# Side-chain substitutions in a minibinder against a PqqD family chaperone

An exposed stretch of beta sheet poses a mixed chemical problem: a binder must cover nonpolar side chains on the strands while accommodating charged and polar groups in the neighboring loops. Here that surface belongs to a PqqD family chaperone of lasso peptide biosynthesis from Actinomycetes, and the binder is a helical protein of 74 residues. All structures and outcomes below are computed, and none has been tested experimentally.

Target sequence: MTRLRSDIACCPTDEGMVLLDERNGRYWQLNATGATVLQALLDGAGPQQIADRLAATRPVPRDRAAADVTALLDRLTRCGLVVDAP

Starting binder: MSMYELFRRAASHQYRRYLRSGGKLSEEQARVAFEKALERAERIAEASGGELSEERFYALLNELDEFFRRYPPN

Folding the sequences together gives this model.
Amino acid sequence: MTRLRSDIACCPTDEGMVLLDERNGRYWQLNATGATVLQALLDGAGPQQIADRLAATRPVPRDRAAADVTALLDRLTRCGLVVDAP
Amino acid sequence: MSMYELFRRAASHQYRRYLRSGGKLSEEQARVAFEKALERAERIAEASGGELSEERFYALLNELDEFFRRYPPN
């Protein structure tokens, strides 16, 4: 299950979401789609479920939506914003 | 959490990083700069309906970072 690292603070905005890593003071901006995906992951939705939701509301193939969700999750992990909790 | 509170936390990290760097500003000078940045962000938030916009968040943090960069260690 995907979780924010305990030291990550976030604030939703009209444009998406801002995240702050409180250990090193770095901050990131997610656009509206990225914020939606992250919130769904934190609410317990799986990447496949999120991809289905995105494909239902956007003119993109489900495979493309799935790749986008996976890519975002990989980026969030590499930036140290999220962890995969056991 | 509000955008102003997120700003406060981010600015605090810039200030603490500056202190650890050994920069030319005294601790008091750096603290005053940090406190003035908080006061400015609060006034802007109040003028903008009680919340700090995302654009202002980035701009104000960048201004504080640029200020500290003008006074690096020797």
């Amino acid at each position: 299950m995907t979780r924010l690292r305990s030291d990550i603070a976030c604030c939703p905005t009209d444009e998406g979401m801002v995240l702050l890593d409180e250990r090193n003071g770095r901050y990131w901006q997610l656009n509206a789609t990225g914020a939606t995906v992250l919130q769904a992951l934190l609410d317990g939705a799986g990447p496949q479920q999120i991809a289905d939701r995105l494909a239902a509301t956007r003119p993109v193939p489900r495979d493309r939506a799935a790749a986008d969700v996976t890519a975002l999750l990989d980026r969030l992990t590499r930036c140290g914003l999220v962890v995969d909790a056991p | 959490m509000s955008m102003y509170e997120l700003f406060r936390r981010a600015a605090s990290h810039q200030y603490r990083r500056y202190l650890r760097s050994g920069g030319k500003l005294s601790e008091e000078q750096a603290r005053v700069a940090f406190e003035k940045a908080l006061e400015r962000a609060e006034r802007i938030a109040e003028a903008s309906g009680g919340e700090l916009s995302e654009e202002r968040f980035y701009a104000l943090l960048n201004e504080l970072d640029e200020f500290f960069r003008r006074y690096p260690p020797n």

In the starting model, the binder's first helix lies across target Ala9, Cys11, Val18 and Leu20 and reaches the loop carrying Glu22, Arg23 and Asn24. Its third helix meets target Thr13, Val18, Tyr27 and Gln29. Each variant makes one binder substitution in the reference, the best design so far, and is compared with it.

Variant 1. Changing glutamate 51 to phenylalanine is computed to be unfavorable. Binder Glu51 sits in a loop and only grazes target Cys11, and the variant has no reliably modelled binding mode. So marginal a contact does not explain the loss.

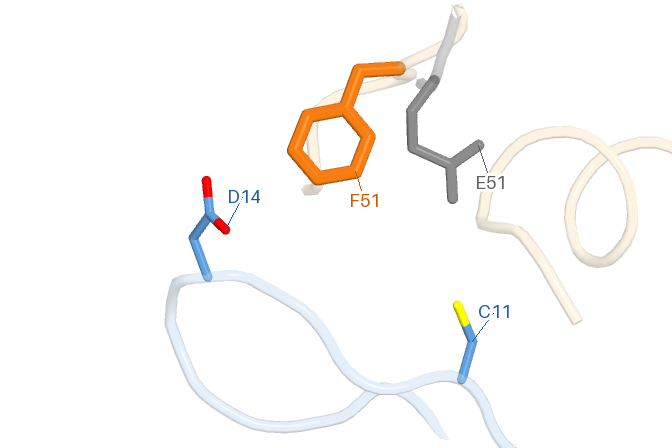
Glutamate 51 to phenylalanine near target Cys11 and Asp14, with the old side chain gray, the new one orange and target residues blue. Throughout, dashed lines are the polar contacts of just the one model drawn; a bond that most other predictions lack is treated as absent in the text.

Variant 2. The substitution of phenylalanine 57 to leucine comes out far behind in the prediction. From the third helix, Phe57 rests against target Val18 and Tyr27, whereas with leucine the binder cannot be placed confidently. Leucine is also nonpolar, so the ring's size and flat shape probably matter.

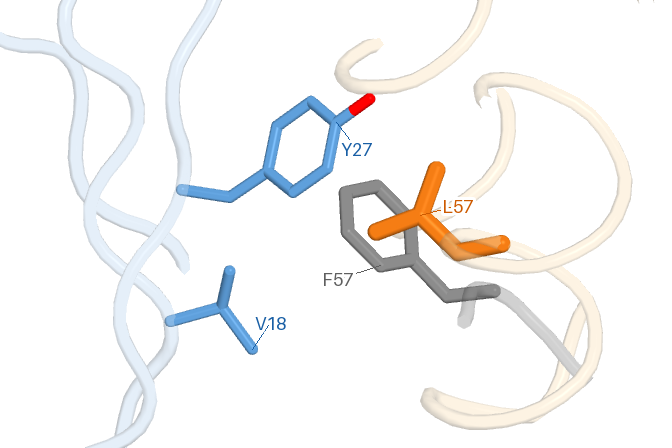
Phenylalanine 57 to leucine, with target Val18 and Tyr27.

Variant 3. Histidine 13 to leucine comes out about level, and histidine stays. In the first helix, His13 lies against target Arg23 and Gly25. Leucine keeps the Gly25 contact and exchanges Arg23 for target Leu20 and Glu22, apparently an even trade.

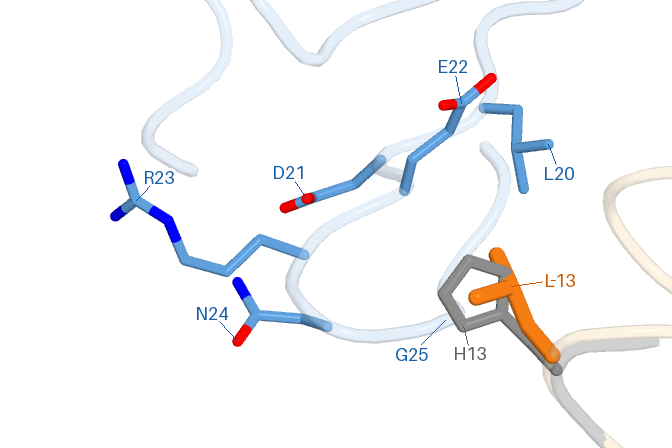
Histidine 13 to leucine, beside target Leu20 through Gly25.

Variant 4. Changing glutamate 54 to valine is computed to be favorable, and this becomes the reference. In the third helix, Glu54 hydrogen-bonds to target Thr13 and Gln29 and touches Val18, but it also holds a negative charge near target Glu15. Valine simply nestles against Thr13 and Val18. Relief from repulsion, together with nonpolar packing, seems to outweigh the lost hydrogen bonds.

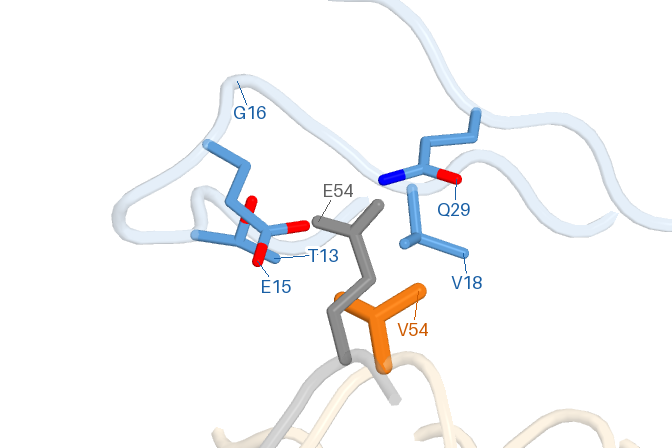
Glutamate 54 to valine, among target Thr13, Glu15, Val18 and Gln29.

Variant 5. Arginine 56 to glutamine is computed to be neutral and is not kept. Although the position belongs to the third helix, neither side chain engages the target consistently, which fits the unchanged result.

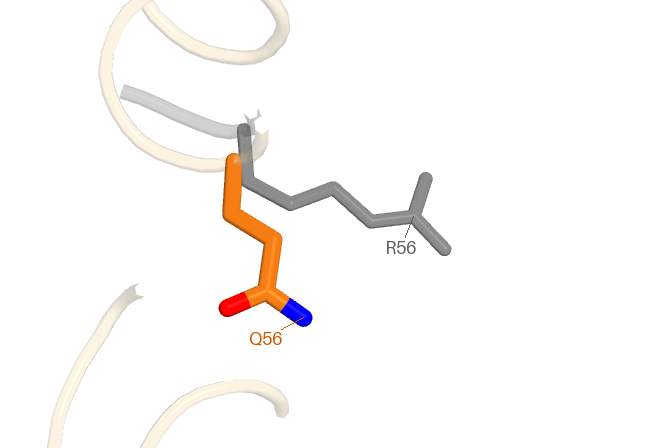
Arginine 56 to glutamine, with no target residue close enough to draw.

Variant 6. With valine 54 changed to lysine, the design comes out far behind in the prediction. Valine's fit against target Thr13 and Val18 gives way to an uncertain binding mode. A positive charge might seem suited to target Glu15, but valine outranks both glutamate and lysine, suggesting that this spot prefers a compact, uncharged group.

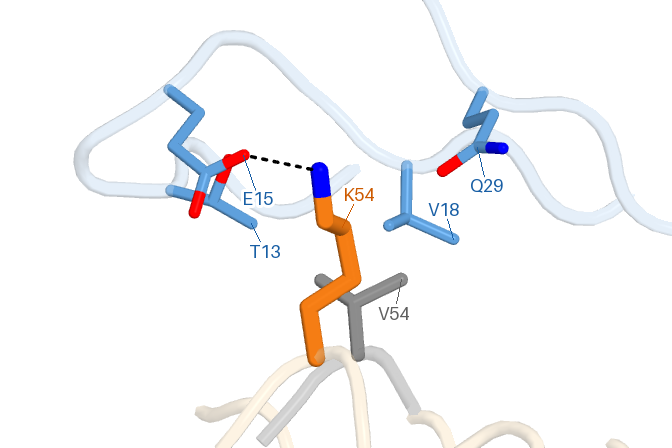
Valine 54 to lysine, with target Thr13, Glu15, Val18 and Gln29.

Variant 7. Arginine 9 to alanine is computed to be strongly unfavorable. Binder Arg9, in the first helix, forms a salt bridge with target Glu22. Alanine has neither the reach nor the charge for this, and no dependable complex emerges, so the ion pair probably helps anchor the helix.

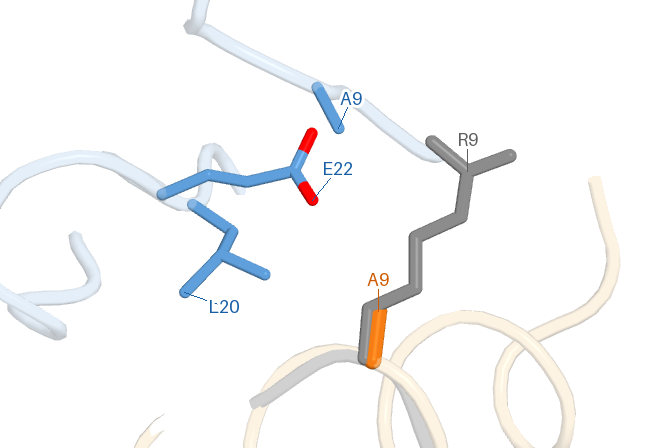
Arginine 9 to alanine, overlaid on the reference pose, with target Ala9, Leu20 and Glu22.

Variant 8. Asparagine 62 to glutamine comes out ahead in the prediction and joins Val54 in the reference. From the third helix, Asn62 only brushes target Tyr27, and glutamine makes no lasting contact, so the interface does not explain the gain. Glutamine's greater tendency to form helices is one possible reason.

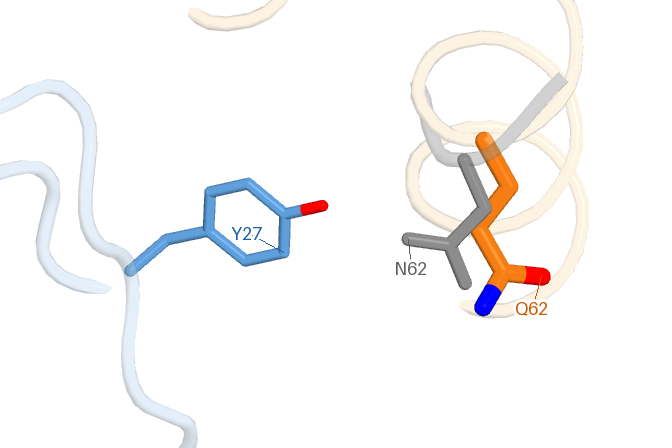
Asparagine 62 to glutamine, near target Tyr27.

Variant 9. Changing leucine 6 to isoleucine is computed to be highly unfavorable. Leu6 reaches from the first helix to target Ala9, Val18 and Leu20, while the isoleucine variant has no trustworthy placement. The two are isomers, but isoleucine branches closer to the backbone, which may spoil the fit on this nonpolar patch.

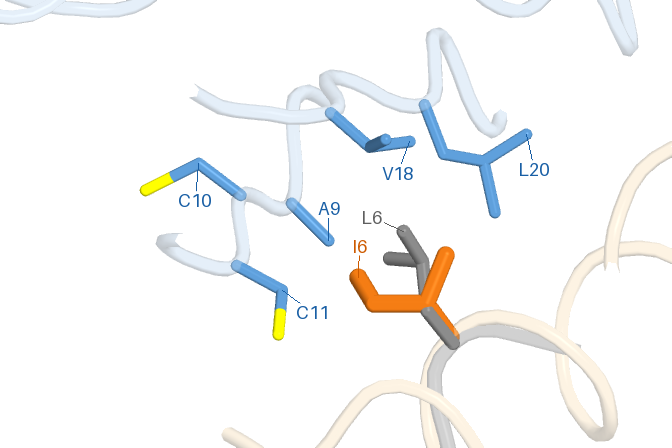
Leucine 6 to isoleucine, with target Ala9, Cys11, Val18 and Leu20.

Variant 10. Histidine 13 to aspartate comes out far behind in the prediction. In the current reference, His13 hydrogen-bonds to the backbone of target Arg23 and leans on Asn24 and Gly25. With aspartate, the binder's position becomes uncertain. A short carboxylate may be unable to replace that bond, and target Glu22 may repel it.

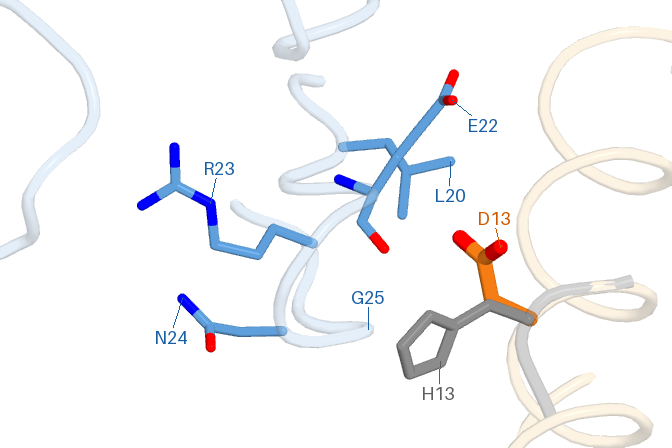
Histidine 13 to aspartate, with target Leu20 and Glu22 through Gly25.

Variant 11. The substitution of methionine 3 to serine is computed to be strongly unfavorable. Early in the first helix, Met3 covers target Cys11 and Val18. The variant is modelled in a different orientation, with serine against target Tyr27, suggesting that the long nonpolar side chain helps hold the original arrangement.

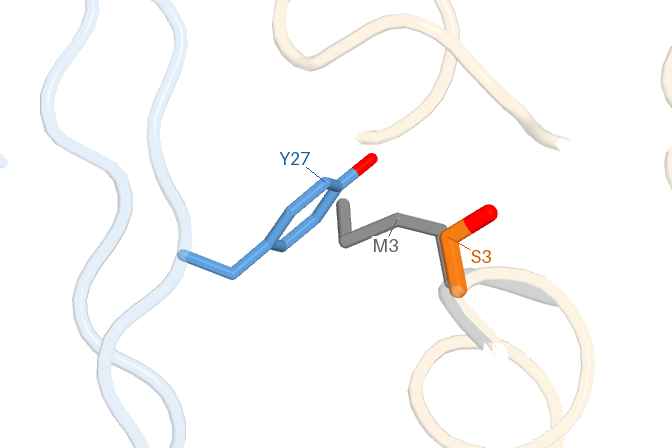
Methionine 3 to serine near target Tyr27, with the reference binder overlaid on the variant's pose.

Variant 12. Changing alanine 10 to lysine puts the design far behind in the prediction. Binder Ala10 sets its methyl group against target Leu20, and with lysine no convincing complex is modelled. The first helix probably lies too close to the sheet here to admit a long, charged side chain.

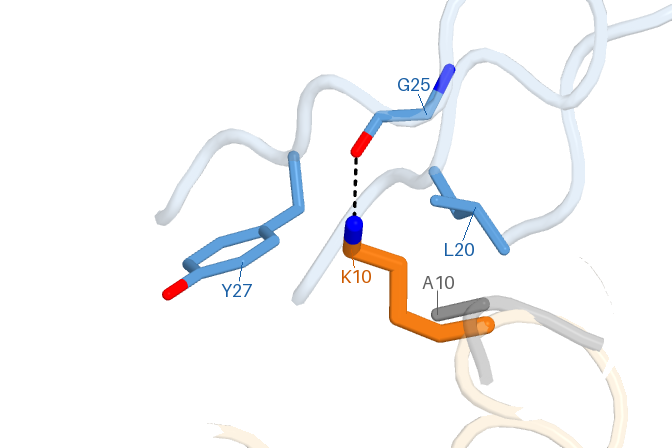
Alanine 10 to lysine, with target Leu20, Gly25 and Tyr27.

Variant 13. Histidine 13 to methionine is computed to be highly unfavorable. Methionine gives up the hydrogen bond to the target's Arg23 backbone and touches Leu20, Glu22 and Gly25. Leucine makes the same contacts without penalty in variant 3, but against a reference that lacks this bond. That difference may account for the contrast, although side-chain shape could also contribute.

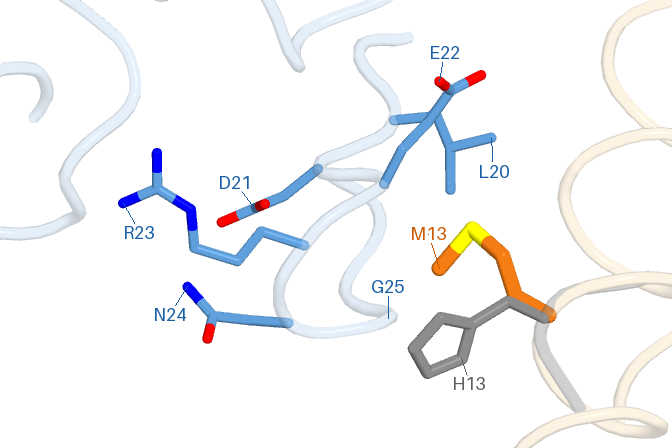
Histidine 13 to methionine, beside target Leu20 through Gly25.

Variant 14. Phenylalanine 57 to methionine comes out far behind in the prediction. Where the ring meets target Val18 and Tyr27, methionine scarcely reaches Val18, and binder Met3 loses its own contact with that residue. A new hydrogen bond from binder Tyr58 to target Gln29 does not compensate. As with leucine, a nonpolar chain seems a poor stand-in for the ring.

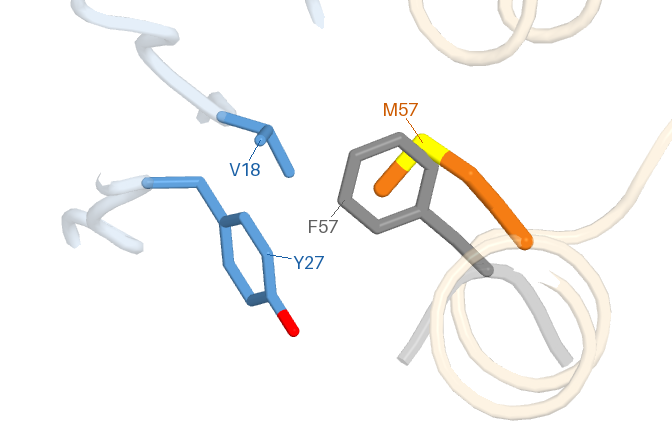
Phenylalanine 57 to methionine, with target Val18 and Tyr27.

Variant 15. Changing tyrosine 58 to arginine is computed to be favorable, and arginine enters the reference. Both side chains extend from the third helix to lie against target Tyr27, so the contacts leave the gain unexplained. Attraction between arginine's positive charge and the aromatic ring is a possibility.

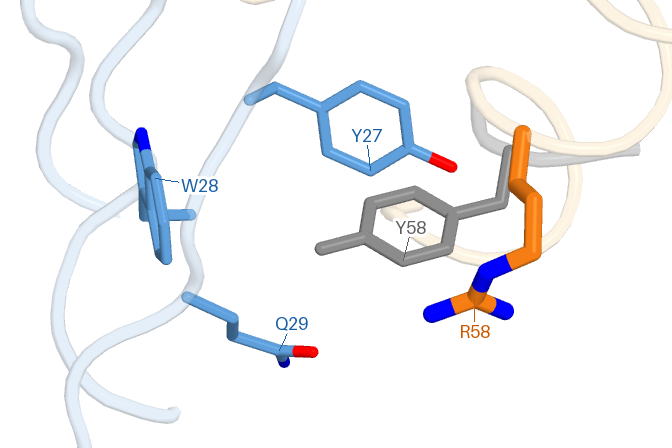
Tyrosine 58 to arginine, with target Tyr27, Trp28 and Gln29.

Variant 16. Leucine 61 to methionine is computed to be strongly unfavorable. Either residue touches target Tyr27 from the third helix, and binder Arg58 even gains a hydrogen bond to target Gln29. These contacts offer no explanation, though the more flexible methionine may cost more to hold in place.

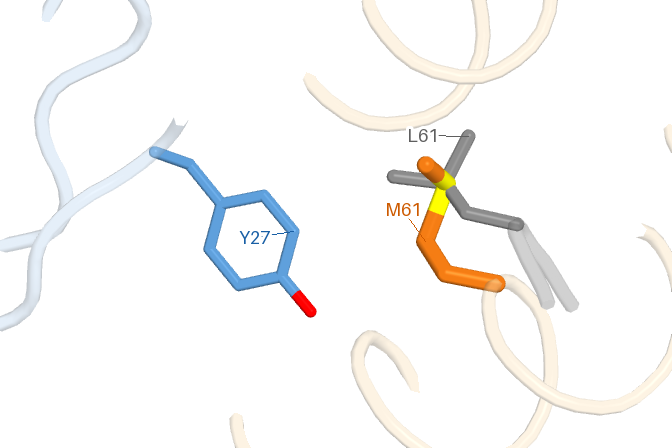
Leucine 61 to methionine, beside target Tyr27.

Variant 17. With arginine 17 changed to lysine, the prediction is essentially unchanged, and the reference stands. In the first helix, Arg17 only skims target Asn24, and lysine finds no steady partner. The bond from binder Arg58 to target Gln29 appears again, without a net benefit.

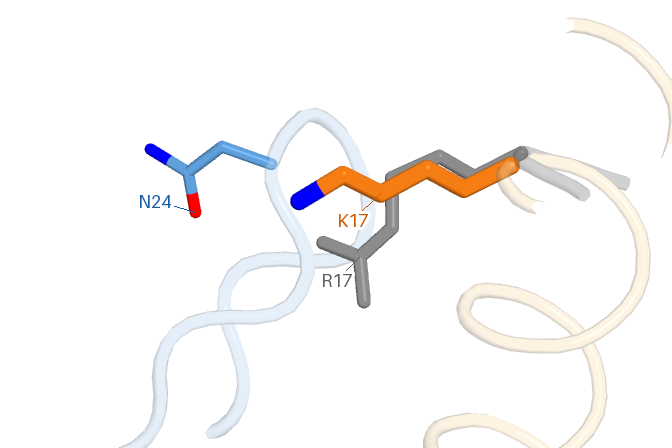
Arginine 17 to lysine, near target Asn24.

Variant 18. Histidine 13 to glutamate comes out far behind in the prediction. Histidine's hydrogen bond and packing are replaced by glancing contacts with target Glu22 and Arg23, although binder Arg17 now bonds to the Arg23 backbone. As with aspartate, a negative charge near target Glu22 is a plausible liability.

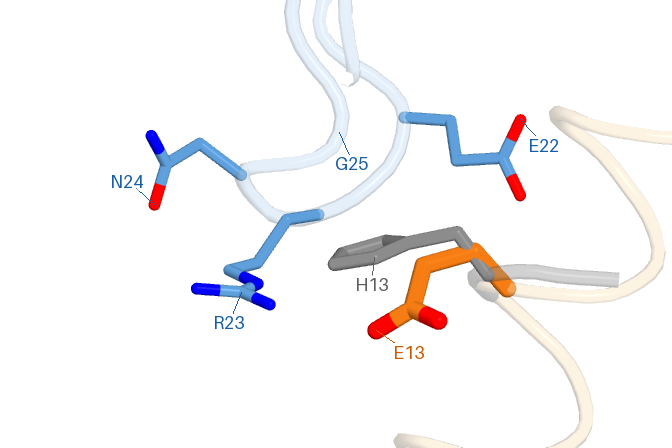
Histidine 13 to glutamate, beside target Glu22 through Gly25.

The best design overall is variant 15, which combines glutamate 54 to valine, asparagine 62 to glutamine and tyrosine 58 to arginine. It comes out far ahead of the starting binder in the prediction, and its interface is modelled with confidence.

Final binder: MSMYELFRRAASHQYRRYLRSGGKLSEEQARVAFEKALERAERIAEASGGELSVERFRALLQELDEFFRRYPPN

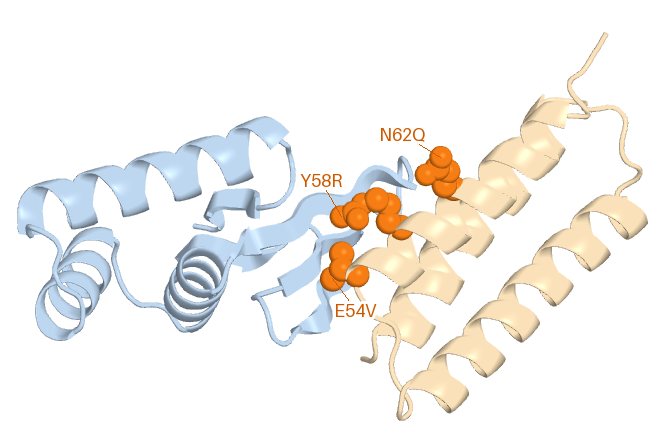
The final complex, with the target pale blue, the binder pale orange and the side chains that differ from the start as orange spheres.

Against this target, the predictions favor closely fitted nonpolar side chains over the strands. On the binder's first helix, that means a long Met3 over target Cys11 and Val18, Leu6 across target Ala9, Val18 and Leu20, and a small Ala10 against target Leu20. On the third helix, they favor a compact Val54 beside target Thr13 and Val18, with the aromatic Phe57, Arg58 and Leu61 gathered around target Tyr27. At the polar edge, they favor binder Arg9 paired with target Glu22 and binder His13 bonded to the target's Arg23 backbone. Outside the steady contacts, glutamine is preferred to asparagine at binder position 62, while positions 17 and 56 tolerate the polar replacements tried.

The predictions argue against an acid or methionine at binder position 13, either charge at 54, lysine at 10, phenylalanine at 51, and short side chains at 3 or 9. Even conservative nonpolar exchanges at 6, 57 and 61 carry large computed penalties, so this surface appears to need the matching shape as well as hydrophobicity.